The target is a PqqD family protein from an Oscillospiraceae bacterium.

Target sequence: MRRKHMKRNENYILRQVADEYILVPLTSDFDFNGIIALNEVGKEIYDLLPQVASQEELIERLYATFDAPREEITADAEGFLAALREEKILLD

Starting antibody Fv, with heavy and light chains each numbered sequentially: VH: QVQLQQSGAELVKPGASVKISCKASGYPSTDYYMNWVKQRPGKGLEWIGQINPYNGKTNYNGKFKGKATLTADKSSSTAYMQFSSLTSEDSAVYFCARRGGWLFGLKYYWGQGTTLTVSS VL: DIQMTQTTSSLSASLGDRVSISCRASQDIEFFLNWYQQKPDGTVKLLIHYATQLQSGVPSRFSGSGFGTDYSLTITNLEQEDIATYFCQQSYEFPRTFGAGTKLEIK

Modelled complex:
């Protein structure tokens, strides 16, 4: 039985150009207004989404990785996920 | 709401050193690069380099390697740029600038500029 | 280094006019092109990110276009507050580089 994972919108691809991380929508070849920029932490969270089943699991993975205060990791993750859901990049 | 507050104008003699500061306040993200830009009178903008205040990583324009040194103190949310062996060519307005926010409508905030005058 | 060329150093236009400011990169930078406004008091702000993305708080009479090597900033219905110098800048590679700027004056 396959674990349920947090689901990203398959119509976005991640690129790195110099020090920029961007999500580029695949469904529009004329409209780059849909380009979404991520900072380094946002890119790390984005890469982890398909590997975790919940926000709580994501936070545990980040806490194990960054060795930062849990309350800071939690606040950043919650804010980032809320933004991704609003933009339909994270699909529940 | 991010504000970048730069240190005040400097008047120095050739051969001296100077350190310019840029303090960030407002939105607390410290995980993105602080950039530094030079503007000479009547000239365009030149990118000096950048520093990641979280881990200290730097990228320099080769033109400014050995002239400028970028540092940061994340506990005070302050980035610094130090010049050595100043000449009249270093007289300019210097800006700090950084990205704010996570996603969408990325904001780039610019400091007010610091005027450096190198004069005998 | 990628050279950014703004061939027009200054423009003079009337209130209500439409103007376009050109910027050319010495190599393909895809869409990694920003536009900045510097007011006469020296303050600088970002207008356009990724060639076409208008920053929040920037009036909709500003727009950007272009891909590859040729880019434009267009301002319609010019207003007095648009007196400024406009710079393009590439973010495709290090070092980041700027155009020389185009100064806009309202006659």
């Amino acid at each position: 039985m396959r674990r349920k994972h947090m689901k990203r919108n398959e119509n976005y691809i991640l690129r790195q150009v110099a020090d920029e991380y961007i999500l580029v929508p695949l469904t529009s070849d004329f409209d780059f207004n849909g380009i979404i920029a991520l900072n380094e932490v946002g890119k790390e969270i984005y890469d982890l989404l398909p590997q975790v089943a919940s926000q709580e699991e994501l936070i545990e993975r980040l806490y194990a990785t960054f060795d930062a205060p849990r309350e800071e990791i939690t606040a950043d993750a919650e804010g980032f996920l809320a933004a991704l859901r609003e933009e339909k990049i994270l699909l529940d | 709401q991010v504000q970048l507050q730069q240190s005040g104008a400097e008047l120095v003699k050739p051969g001296a050193s100077v350190k310019i500061s840029c303090k960030a306040s407002g939105y607390p993200s410290t995980d993105y690069y602080m950039n530094w830009v030079k503007q000479r009178p009547g000239k365009g903008l030149e990118w000096i380099g950048q520093i990641n205040p979280y881990n200290g990583k730097t990228n320099y324009n080769g033109k400014f390697k050995g002239k400028a040194t970028l540092t940061a103190d994340k506990s005070s949310s302050t980035a610094y740029m130090q010049f050595s062996s100043l000449t009249s060519e270093d007289s300019a307005v210097y800006f700090c600038a950084r990205r704010g926010g996570w996603l969408f409508g990325l904001k780039y905030y610019w400091g007010q500029g610091t005027t450096l005058t190198v004069s005998s | 280094d990628i050279q950014m060329t703004q061939t027009t150093s200054s423009l003079s236009a009337s209130l209500g006019d439409r103007v376009s400011i050109s910027c050319r990169a010495s190599q393909d930078i895809e869409f990694f092109l920003n536009w900045y406004q510097q007011k006469p008091d020296g303050t600088v702000k970002l207008l356009i990110h990724y060639a076409t993305q208008l920053q929040s708080g920037v009036p909709s009479r500003f727009s950007g276009s272009g891909f590859g090597t040729d880019y434009s900033l267009t301002i319609t219905n010019l207003e007095q507050e648009d007196i400024a110098t406009y710079f393009c800048q590439q973010s495709y590679e290090f070092p980041r580089t700027f155009g020389a700027g185009t100064k806009l004056e309202i006659k």

Every structure here is a model, and every effect on binding is calculated rather than measured.

## Candidate 1

Heavy Tyr33 rests against target Asp19, heavy Leu103 against target Phe80, and light Phe32 against target Val17 and Ile22. What follows from heavy Y33F + heavy L103V + light F32D?

Prediction: Binding is far weaker, and the starting design remains the parent. No reliable complex emerges, so new contacts are unknown. Placing a charge against hydrophobic Val17 and Ile22 is one plausible cost.

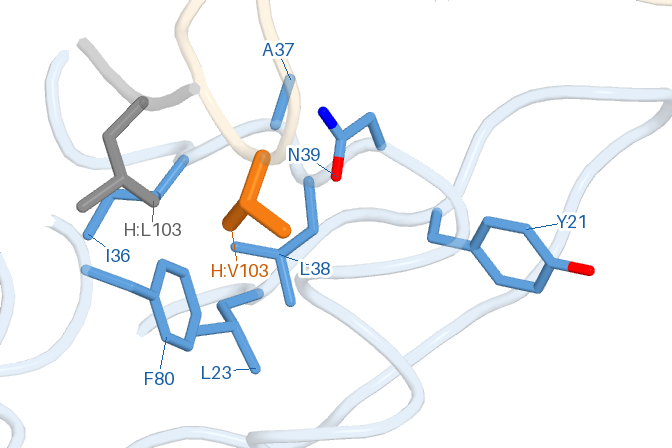
Heavy L103V laid onto the parent's pose near target Ile36, Leu38 and Phe80, with the old side chain gray, the new one orange and target residues blue. The close-ups each come from a single predicted structure, whose polar contacts are dashed; only those that persist from model to model count as bonds in the text.

## Candidate 2

Heavy Asp31 contacts target Val41, heavy Trp102 meets target Asp76, and light Phe32 and Tyr92 share target Val17. How does heavy D31Y + heavy W102F + light F32Y + light Y92L fare?

Prediction: It scores far below the parent and is dropped. The binding geometry is too uncertain for contacts to explain why.

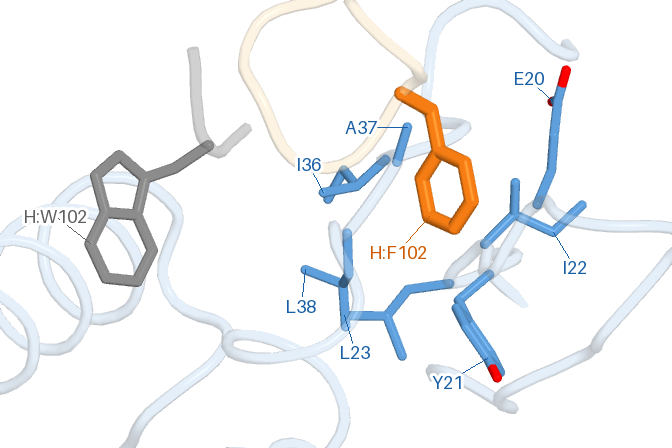
Heavy W102F laid onto the parent's pose near target Tyr21, Ile36 and Leu38.

## Candidate 3

Heavy Asp31 lies against target Val41, heavy Gly105 has no stable partner, and light Thr52 hydrogen-bonds to target Asn33. What about heavy D31Y + heavy G105P + light T52Y?

Prediction: This candidate is predicted to bind more tightly and becomes the parent. Light Tyr52 settles against target Phe32, while heavy Tyr31 only grazes target Val41, Asp67 and Ala68. Heavy Pro105 makes no lasting contact but may stiffen CDR-H3. Either that or the aromatic pairing could contribute.

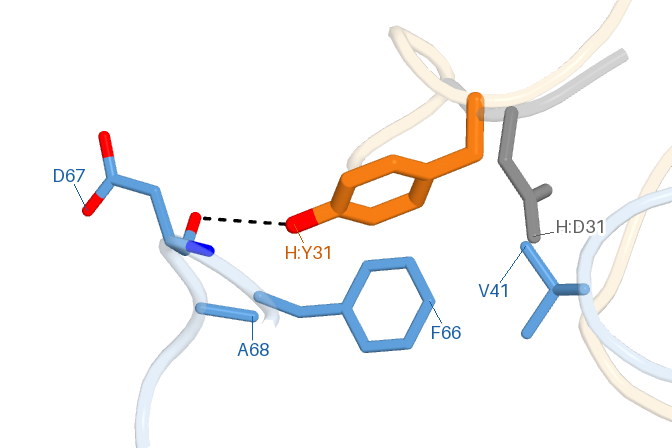
Heavy D31Y near target Val41, Phe66, Asp67 and Ala68, with the old binder laid onto the new pose.

## Candidate 4

Heavy Tyr32 hydrogen-bonds to target Asn39, and heavy Tyr54 to the backbone of target Thr65. Heavy Trp102 meets target Val41, Ile45 and Asp76; light Ser91 meets target Glu20. Where does heavy Y32D + heavy Y54F + heavy W102Y + light S91V land?

Prediction: It scores above the parent and replaces it. Heavy Tyr102 keeps a hydrogen bond to target Asp76, reaches Gly79 and Phe80, and bonds backbone to backbone with Asn39. Heavy Phe54 meets target Phe66, and light Val91 stays against Glu20. The aromatic packing may outweigh placing heavy Asp32 beside the similarly charged target Glu40.

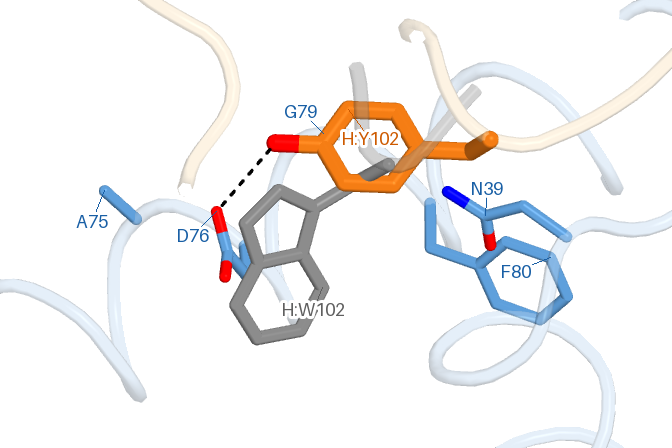
Heavy W102Y near target Asn39, Asp76 and Phe80, with the old binder laid onto the new pose.

## Candidate 5

Heavy Asn55 has no regular partner, heavy Leu103 covers target Ile36, Phe80 and Ala83, and light Tyr92 touches target Val17. What does heavy N55K + heavy L103P + light Y92E bring?

Prediction: A predicted gain makes this the parent. Heavy Lys55 lies against target Phe66 and forms a salt bridge with Glu40, as heavy Arg99 now does too. Light Glu92 retains the Val17 contact. Charge pairing plausibly compensates for heavy Pro103 losing touch with the target.

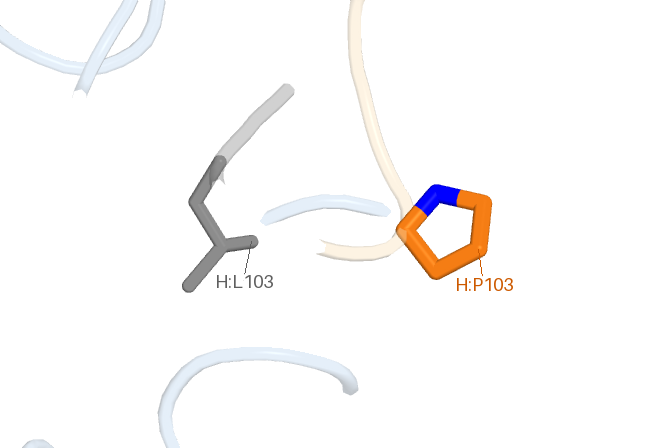
Heavy L103P, with the old binder laid onto the new pose and no target residue near enough to draw.

## Candidate 6

Heavy Tyr31 now nestles among target Val41, Phe66, Ala68, Ile73 and Asp76, hydrogen-bonding to Glu72. Heavy Lys55 pairs with target Glu40, and heavy Tyr102 lies along target Asp76, Gly79 and Phe80. What happens with heavy Y31R + heavy K55D + heavy Y102P?

Prediction: Predicted binding is weaker, so the parent stays. Heavy Arg31 bridges to target Glu44 and keeps Phe66, but heavy Asp55 and Pro102 disengage. The new ion pair apparently cannot replace the lost packing and Glu40 bridge.

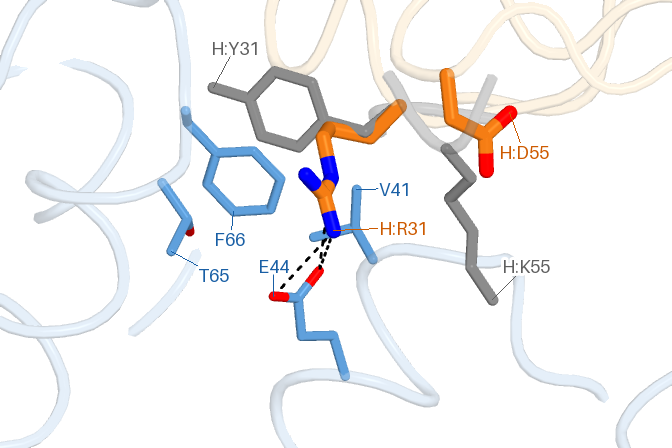
Heavy Y31R + heavy K55D near target Val41, Glu44 and Phe66, with the old binder laid onto the new pose.

## Candidate 7

Heavy Ser29 brushes target Asp76, and heavy Tyr31 spans the Val41 patch. Heavy Arg99 engages target Glu40 and the Asp19 backbone; light Val91 touches target Glu20. How does heavy S29T + heavy Y31R + heavy R99H + light V91H compare?

Prediction: It scores below the parent and is discarded. Light His91 hydrogen-bonds to target Glu20, and heavy Thr29 remains marginal. Heavy Arg31 retains only target Val41 and Phe66, while heavy His99, shorter than arginine and usually neutral, loses its partners. Both losses probably matter.

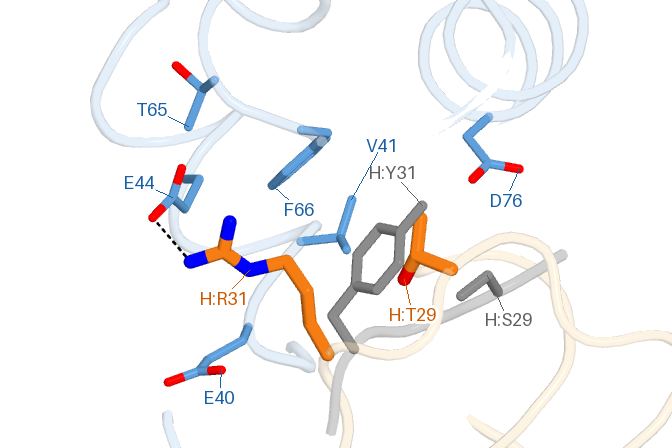
Heavy Y31R + heavy S29T near target Val41, Phe66 and Asp76, with the old binder laid onto the new pose.

## Candidate 8

Heavy Tyr31 covers the Val41 patch, heavy Leu106 lines target Ala37, Leu38 and Asn39, and light Gln53 hydrogen-bonds to the backbone of target Phe32 and Ile35. What comes of heavy Y31D + heavy L106I + light Q53F?

Prediction: A large predicted loss leaves the parent in place. Heavy Asp31 hydrogen-bonds to target Asn39 and the Val41 backbone but covers much less surface, a likely cost. Heavy Ile106 keeps only Ala37. Light Phe53 touches target Phe32 and Asn33 but cannot supply glutamine's hydrogen bonds.

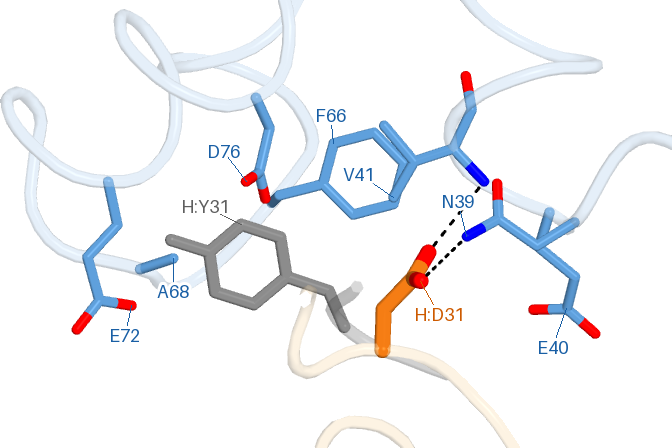
Heavy Y31D near target Asn39, Val41, Phe66 and Glu72.

## Candidate 9

Heavy Gln50 hydrogen-bonds to target Asp19, and heavy Tyr102 follows the target helix around Asp76. Light Tyr50 hydrogen-bonds to target Glu20 and touches Ile22 and Ala37. What is the effect of heavy Q50R + heavy Y102V + light Y50H?

Prediction: The candidate is predicted to bind worse and is set aside. Heavy Arg50 forms a salt bridge with Asp19, but heavy Val102 offers only a backbone bond to target Asn39. Light His50 keeps Glu20 and Ile22 while losing Ala37. The smaller side chains probably give up too much packing.

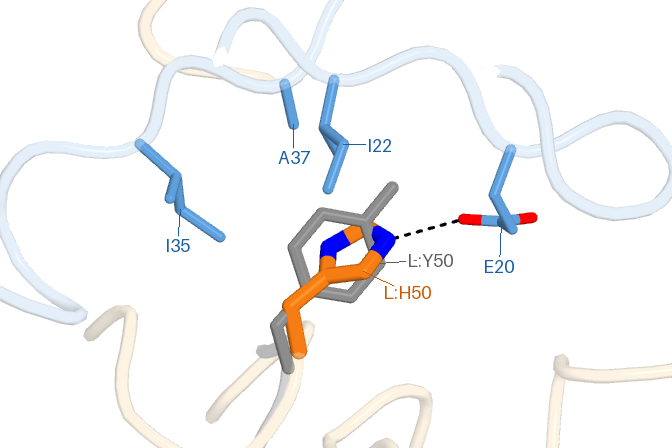
Light Y50H near target Glu20, Ile22 and Ala37.

## Candidate 10

Heavy Thr30 has no stable contact, and heavy Leu106 lines target Ala37 to Asn39. Light Glu30 pairs with target Arg15; light Val91 meets target Glu20. What should we expect from heavy T30Y + heavy L106T + light E30Y + light V91R?

Prediction: Binding is weaker, and the parent is kept. Light Arg91 bridges to Glu20, but the other new side chains find no lasting partners. Heavy Pro105 takes over the Ala37 stretch, and heavy Arg99 lets go of target Asp19 and Glu40. The lost ion pairs may outweigh the new one.

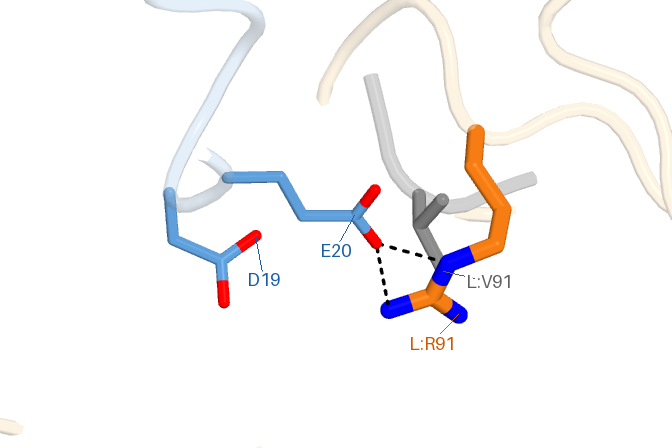
Light V91R near target Asp19 and Glu20.

## Candidate 11

Heavy Pro28 skims target Asp76, heavy Leu106 follows target Ala37 to Asn39, and light Glu30 bridges to target Arg15. How does heavy P28W + heavy L106F + light E30L perform?

Prediction: It is predicted to bind far more weakly and goes no further. Heavy Phe106 retains Ala37 and Leu38, while heavy Trp28 and light Leu30 make no consistent contact. Losing the Arg15 bridge, along with that between heavy Arg99 and target Glu40, probably contributes.

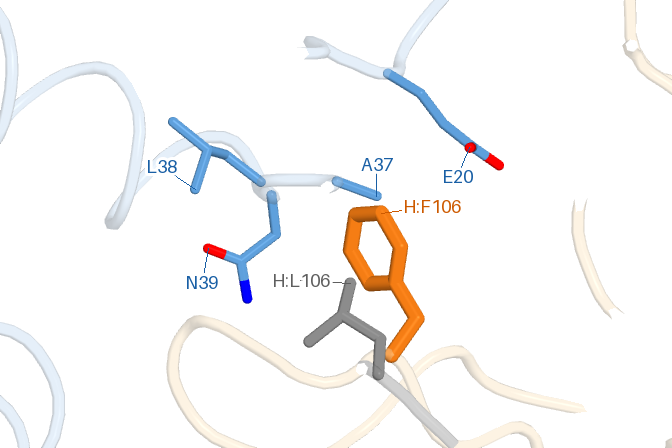
Heavy L106F near target Ala37, Leu38 and Asn39.

## Candidate 12

Heavy Ser29 is just within reach of target Asp76, and heavy Leu106 lines target Ala37 to Asn39. Light Phe94 covers target Ala18 and Asp19; light Arg96 pairs with target Asp19 and Glu20. What about heavy S29R + heavy L106F + light F94Y + light R96Y?

Prediction: It scores below the parent, which stays. Heavy Arg29 bridges to Asp76, heavy Phe106 preserves leucine's contacts, and both new tyrosines hydrogen-bond to Asp19. Neutral hydrogen bonds may suit this acidic turn less well than arginine's charge.

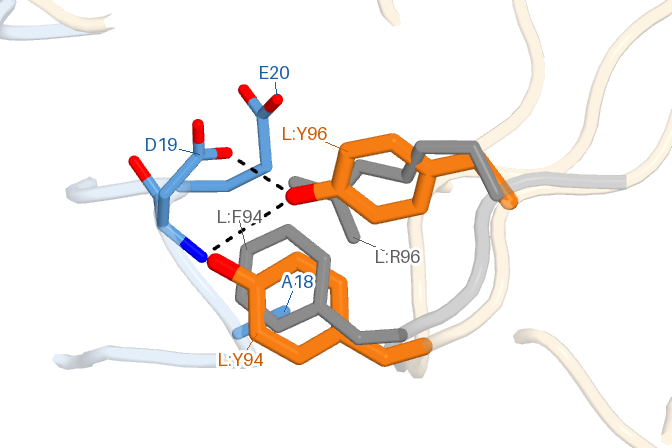
Light R96Y + light F94Y near target Ala18, Asp19 and Glu20.

## Candidate 13

Heavy Asp32 touches target Glu40 and hydrogen-bonds to its backbone. Heavy Phe104 sits among target Ile36, Leu38, Phe80, Ala83 and Leu84; light Tyr52 meets target Phe32. What does heavy D32Y + heavy F104P + light Y52N do?

Prediction: Predicted binding is weaker, and the mutations are dropped. Heavy Tyr32 touches target Asn39, heavy Pro104 merely brushes target Asp76, and light Asn52 disengages. Withdrawing phenylalanine from its hydrophobic pocket is a likely cost.

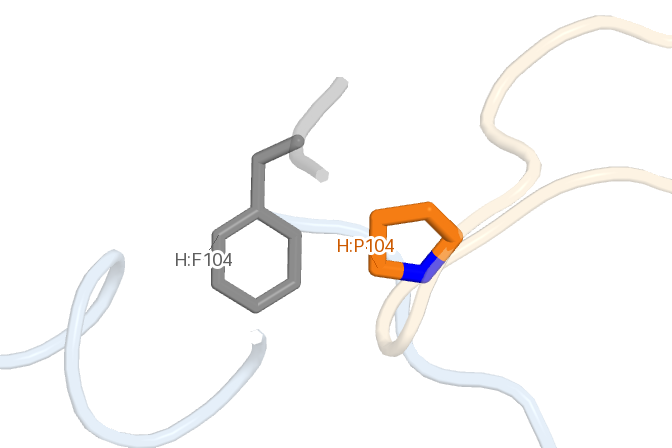
Heavy F104P, with the old binder laid onto the new pose and no target residue close enough to show.

## Candidate 14

Heavy Tyr31 spans the Val41 patch, heavy Asp32 and Lys55 engage target Glu40, and heavy Tyr102 follows the Asp76 helix. What if heavy Y31D + heavy D32Y + heavy K55N + heavy Y102W restores their starting identities?

Prediction: It scores far below the parent, which is retained. Heavy Asp31 keeps only Val41 from the patch and joins heavy Tyr32 against target Asn39. Heavy Trp102 moves to target Ile36, Phe80, Ala83 and Leu84. Heavy Asn55 hydrogen-bonds to Glu40, but the salt bridges there vanish. These positions seem important collectively.

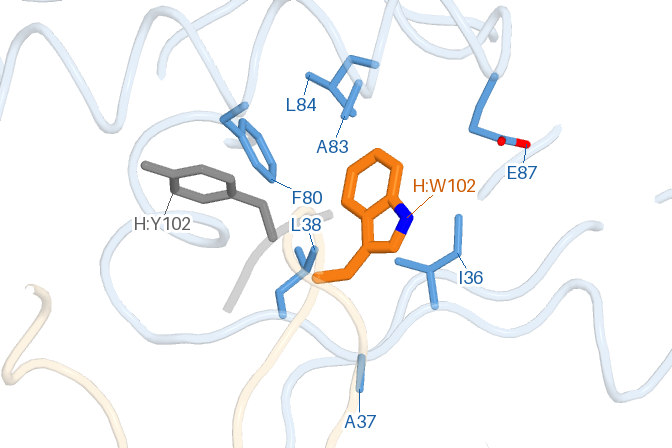
Heavy Y102W near target Ile36, Phe80, Ala83 and Leu84, with the old binder laid onto the new pose.

## Candidate 15

Heavy Gln50 hydrogen-bonds to target Asp19, heavy Phe54 meets target Asp67 and Ala68, heavy Phe104 fills the hydrophobic pocket, and light Glu30 pairs with target Arg15. Where does heavy Q50K + heavy F54L + heavy F104Y + light E30L fall?

Prediction: This is a predicted loss, so the parent stands. Heavy Lys50 bridges to Asp19, but the Arg15 and Glu40 bridges disappear, and heavy Leu54 scarcely reaches Asp67. Heavy Tyr104 keeps only target Ile36, perhaps because its hydroxyl suits the nonpolar pocket poorly.

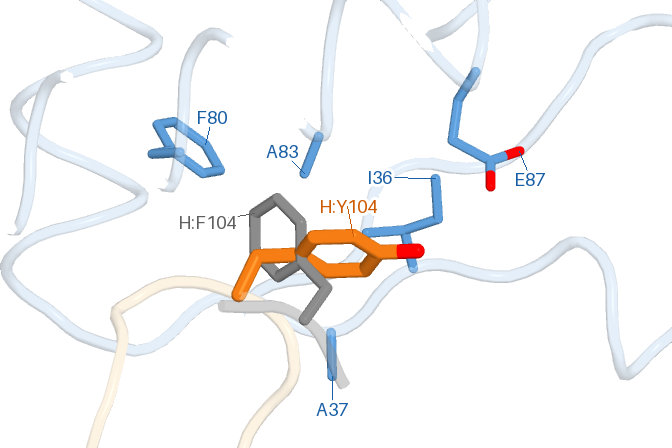
Heavy F104Y near target Ile36, Phe80 and Ala83, with the old binder laid onto the new pose.

## Candidate 16

Heavy Ser29 grazes target Asp76, light Phe31 covers target Ile22, Phe32 and Ile35, and light His49 skims target Glu20 and Ala37. How does heavy S29G + light F31W + light H49F turn out?

Prediction: It is predicted to bind worse and is not kept. Light Trp31 retains the same partners, while heavy Gly29 and light Phe49 stay peripheral. Light Tyr50, Gln53 and Phe67 each lose contact with part of the target, suggesting that the added bulk disturbs neighbours.

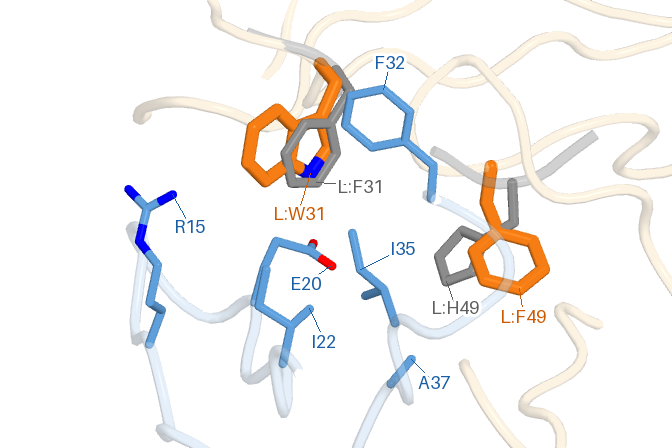
Light F31W + light H49F near target Ile22, Phe32, Ile35 and Ala37.

## Candidate 17

Heavy Phe54 meets target Asp67 and Ala68, and heavy Gly101 brushes target Asn39. Light Phe31 covers target Ile22, Phe32 and Ile35, while light Gln53 bonds to the backbone there. What results from heavy F54Q + heavy G101F + light F31Y + light Q53G?

Prediction: Binding is about unchanged, and the parent stays. Heavy Phe101 reaches target Val41, Ile45, Asp76 and Phe80, heavy Gln54 meets target Phe66, and light Tyr31 adds a hydrogen bond to target Arg15. Light Gly53 forfeits the backbone bonds, and heavy Phe104 loses target Leu38 and Phe80. Gains and losses appear to cancel.

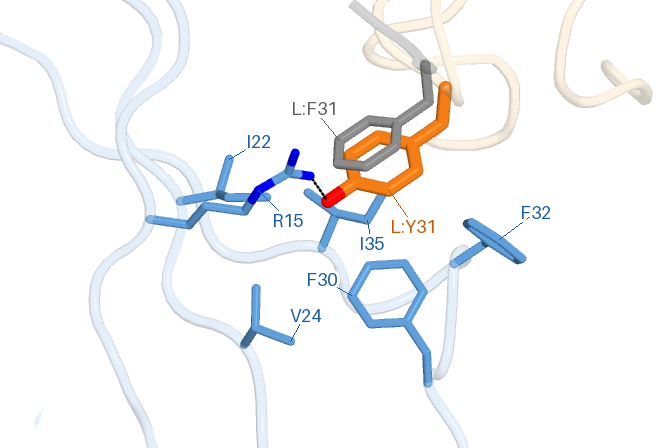
Light F31Y near target Arg15, Ile22, Phe32 and Ile35.

## Candidate 18

Heavy Asn52 skims target Glu40, and heavy Arg99 engages target Glu40 and Asp19. Light Phe32 covers target Val17, Glu20 and Ile22; light Phe94 covers target Ala18 and Asp19. What follows from heavy N52T + heavy R99N + light F32K + light F94S?

Prediction: Binding is far weaker, and the candidate is dropped. The antibody shifts, with heavy Thr52 against Glu40, heavy Asn99 hydrogen-bonded to Glu20, and light Ser94 hardly reaching Asp19. Light Lys32 sits near the positive target Arg15. Repulsion, lost aromatic packing and the missing arginine bridge could all contribute.

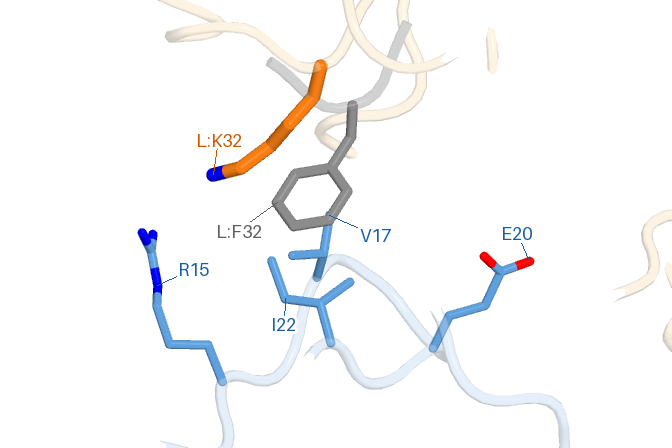
Light F32K near target Arg15, Val17, Glu20 and Ile22.

## What the target wants

Candidate 5 is the best overall and is predicted to bind far more tightly than the start. It carries heavy D31Y + Y32D + Y54F + N55K + W102Y + L103P + G105P and light T52Y + S91V + Y92E.

Its sequence is: VH: QVQLQQSGAELVKPGASVKISCKASGYPSTYDYMNWVKQRPGKGLEWIGQINPFKGKTNYNGKFKGKATLTADKSSSTAYMQFSSLTSEDSAVYFCARRGGYPFPLKYYWGQGTTLTVSS VL: DIQMTQTTSSLSASLGDRVSISCRASQDIEFFLNWYQQKPDGTVKLLIHYAYQLQSGVPSRFSGSGFGTDYSLTITNLEQEDIATYFCQQVEEFPRTFGAGTKLEIK

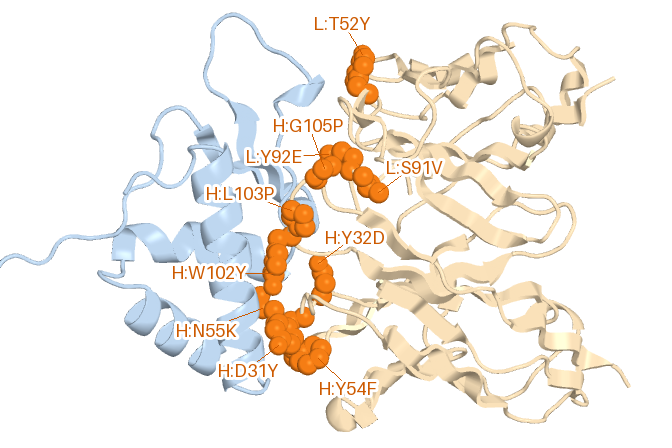
The final complex, with the target pale blue, the binder pale orange and side chains that differ from the start as orange spheres.

Because mutations always came in groups, single-position preferences are inferences. The predictions favor aromatic cover: heavy Tyr31 on the target's Val41 and Phe66 patch, heavy Tyr102 along the Asp76 helix, and heavy Phe104 in the pocket around Ile36 and Phe80. Light Phe31, Phe32, Tyr50 and Tyr52 cover the target surface around Val17, Ile22 and Phe32, while heavy Leu106 lines target Ala37 to Asn39.

They also favor complementary charges: heavy Lys55 and Arg99 at target Glu40, light Arg96 at target Asp19 and Glu20, and light Glu30 at target Arg15.

The predictions argue against shrinking the heavy-chain aromatic anchors, adding a hydroxyl at heavy 104, charging light 32, or buying a new salt bridge at the expense of established contacts.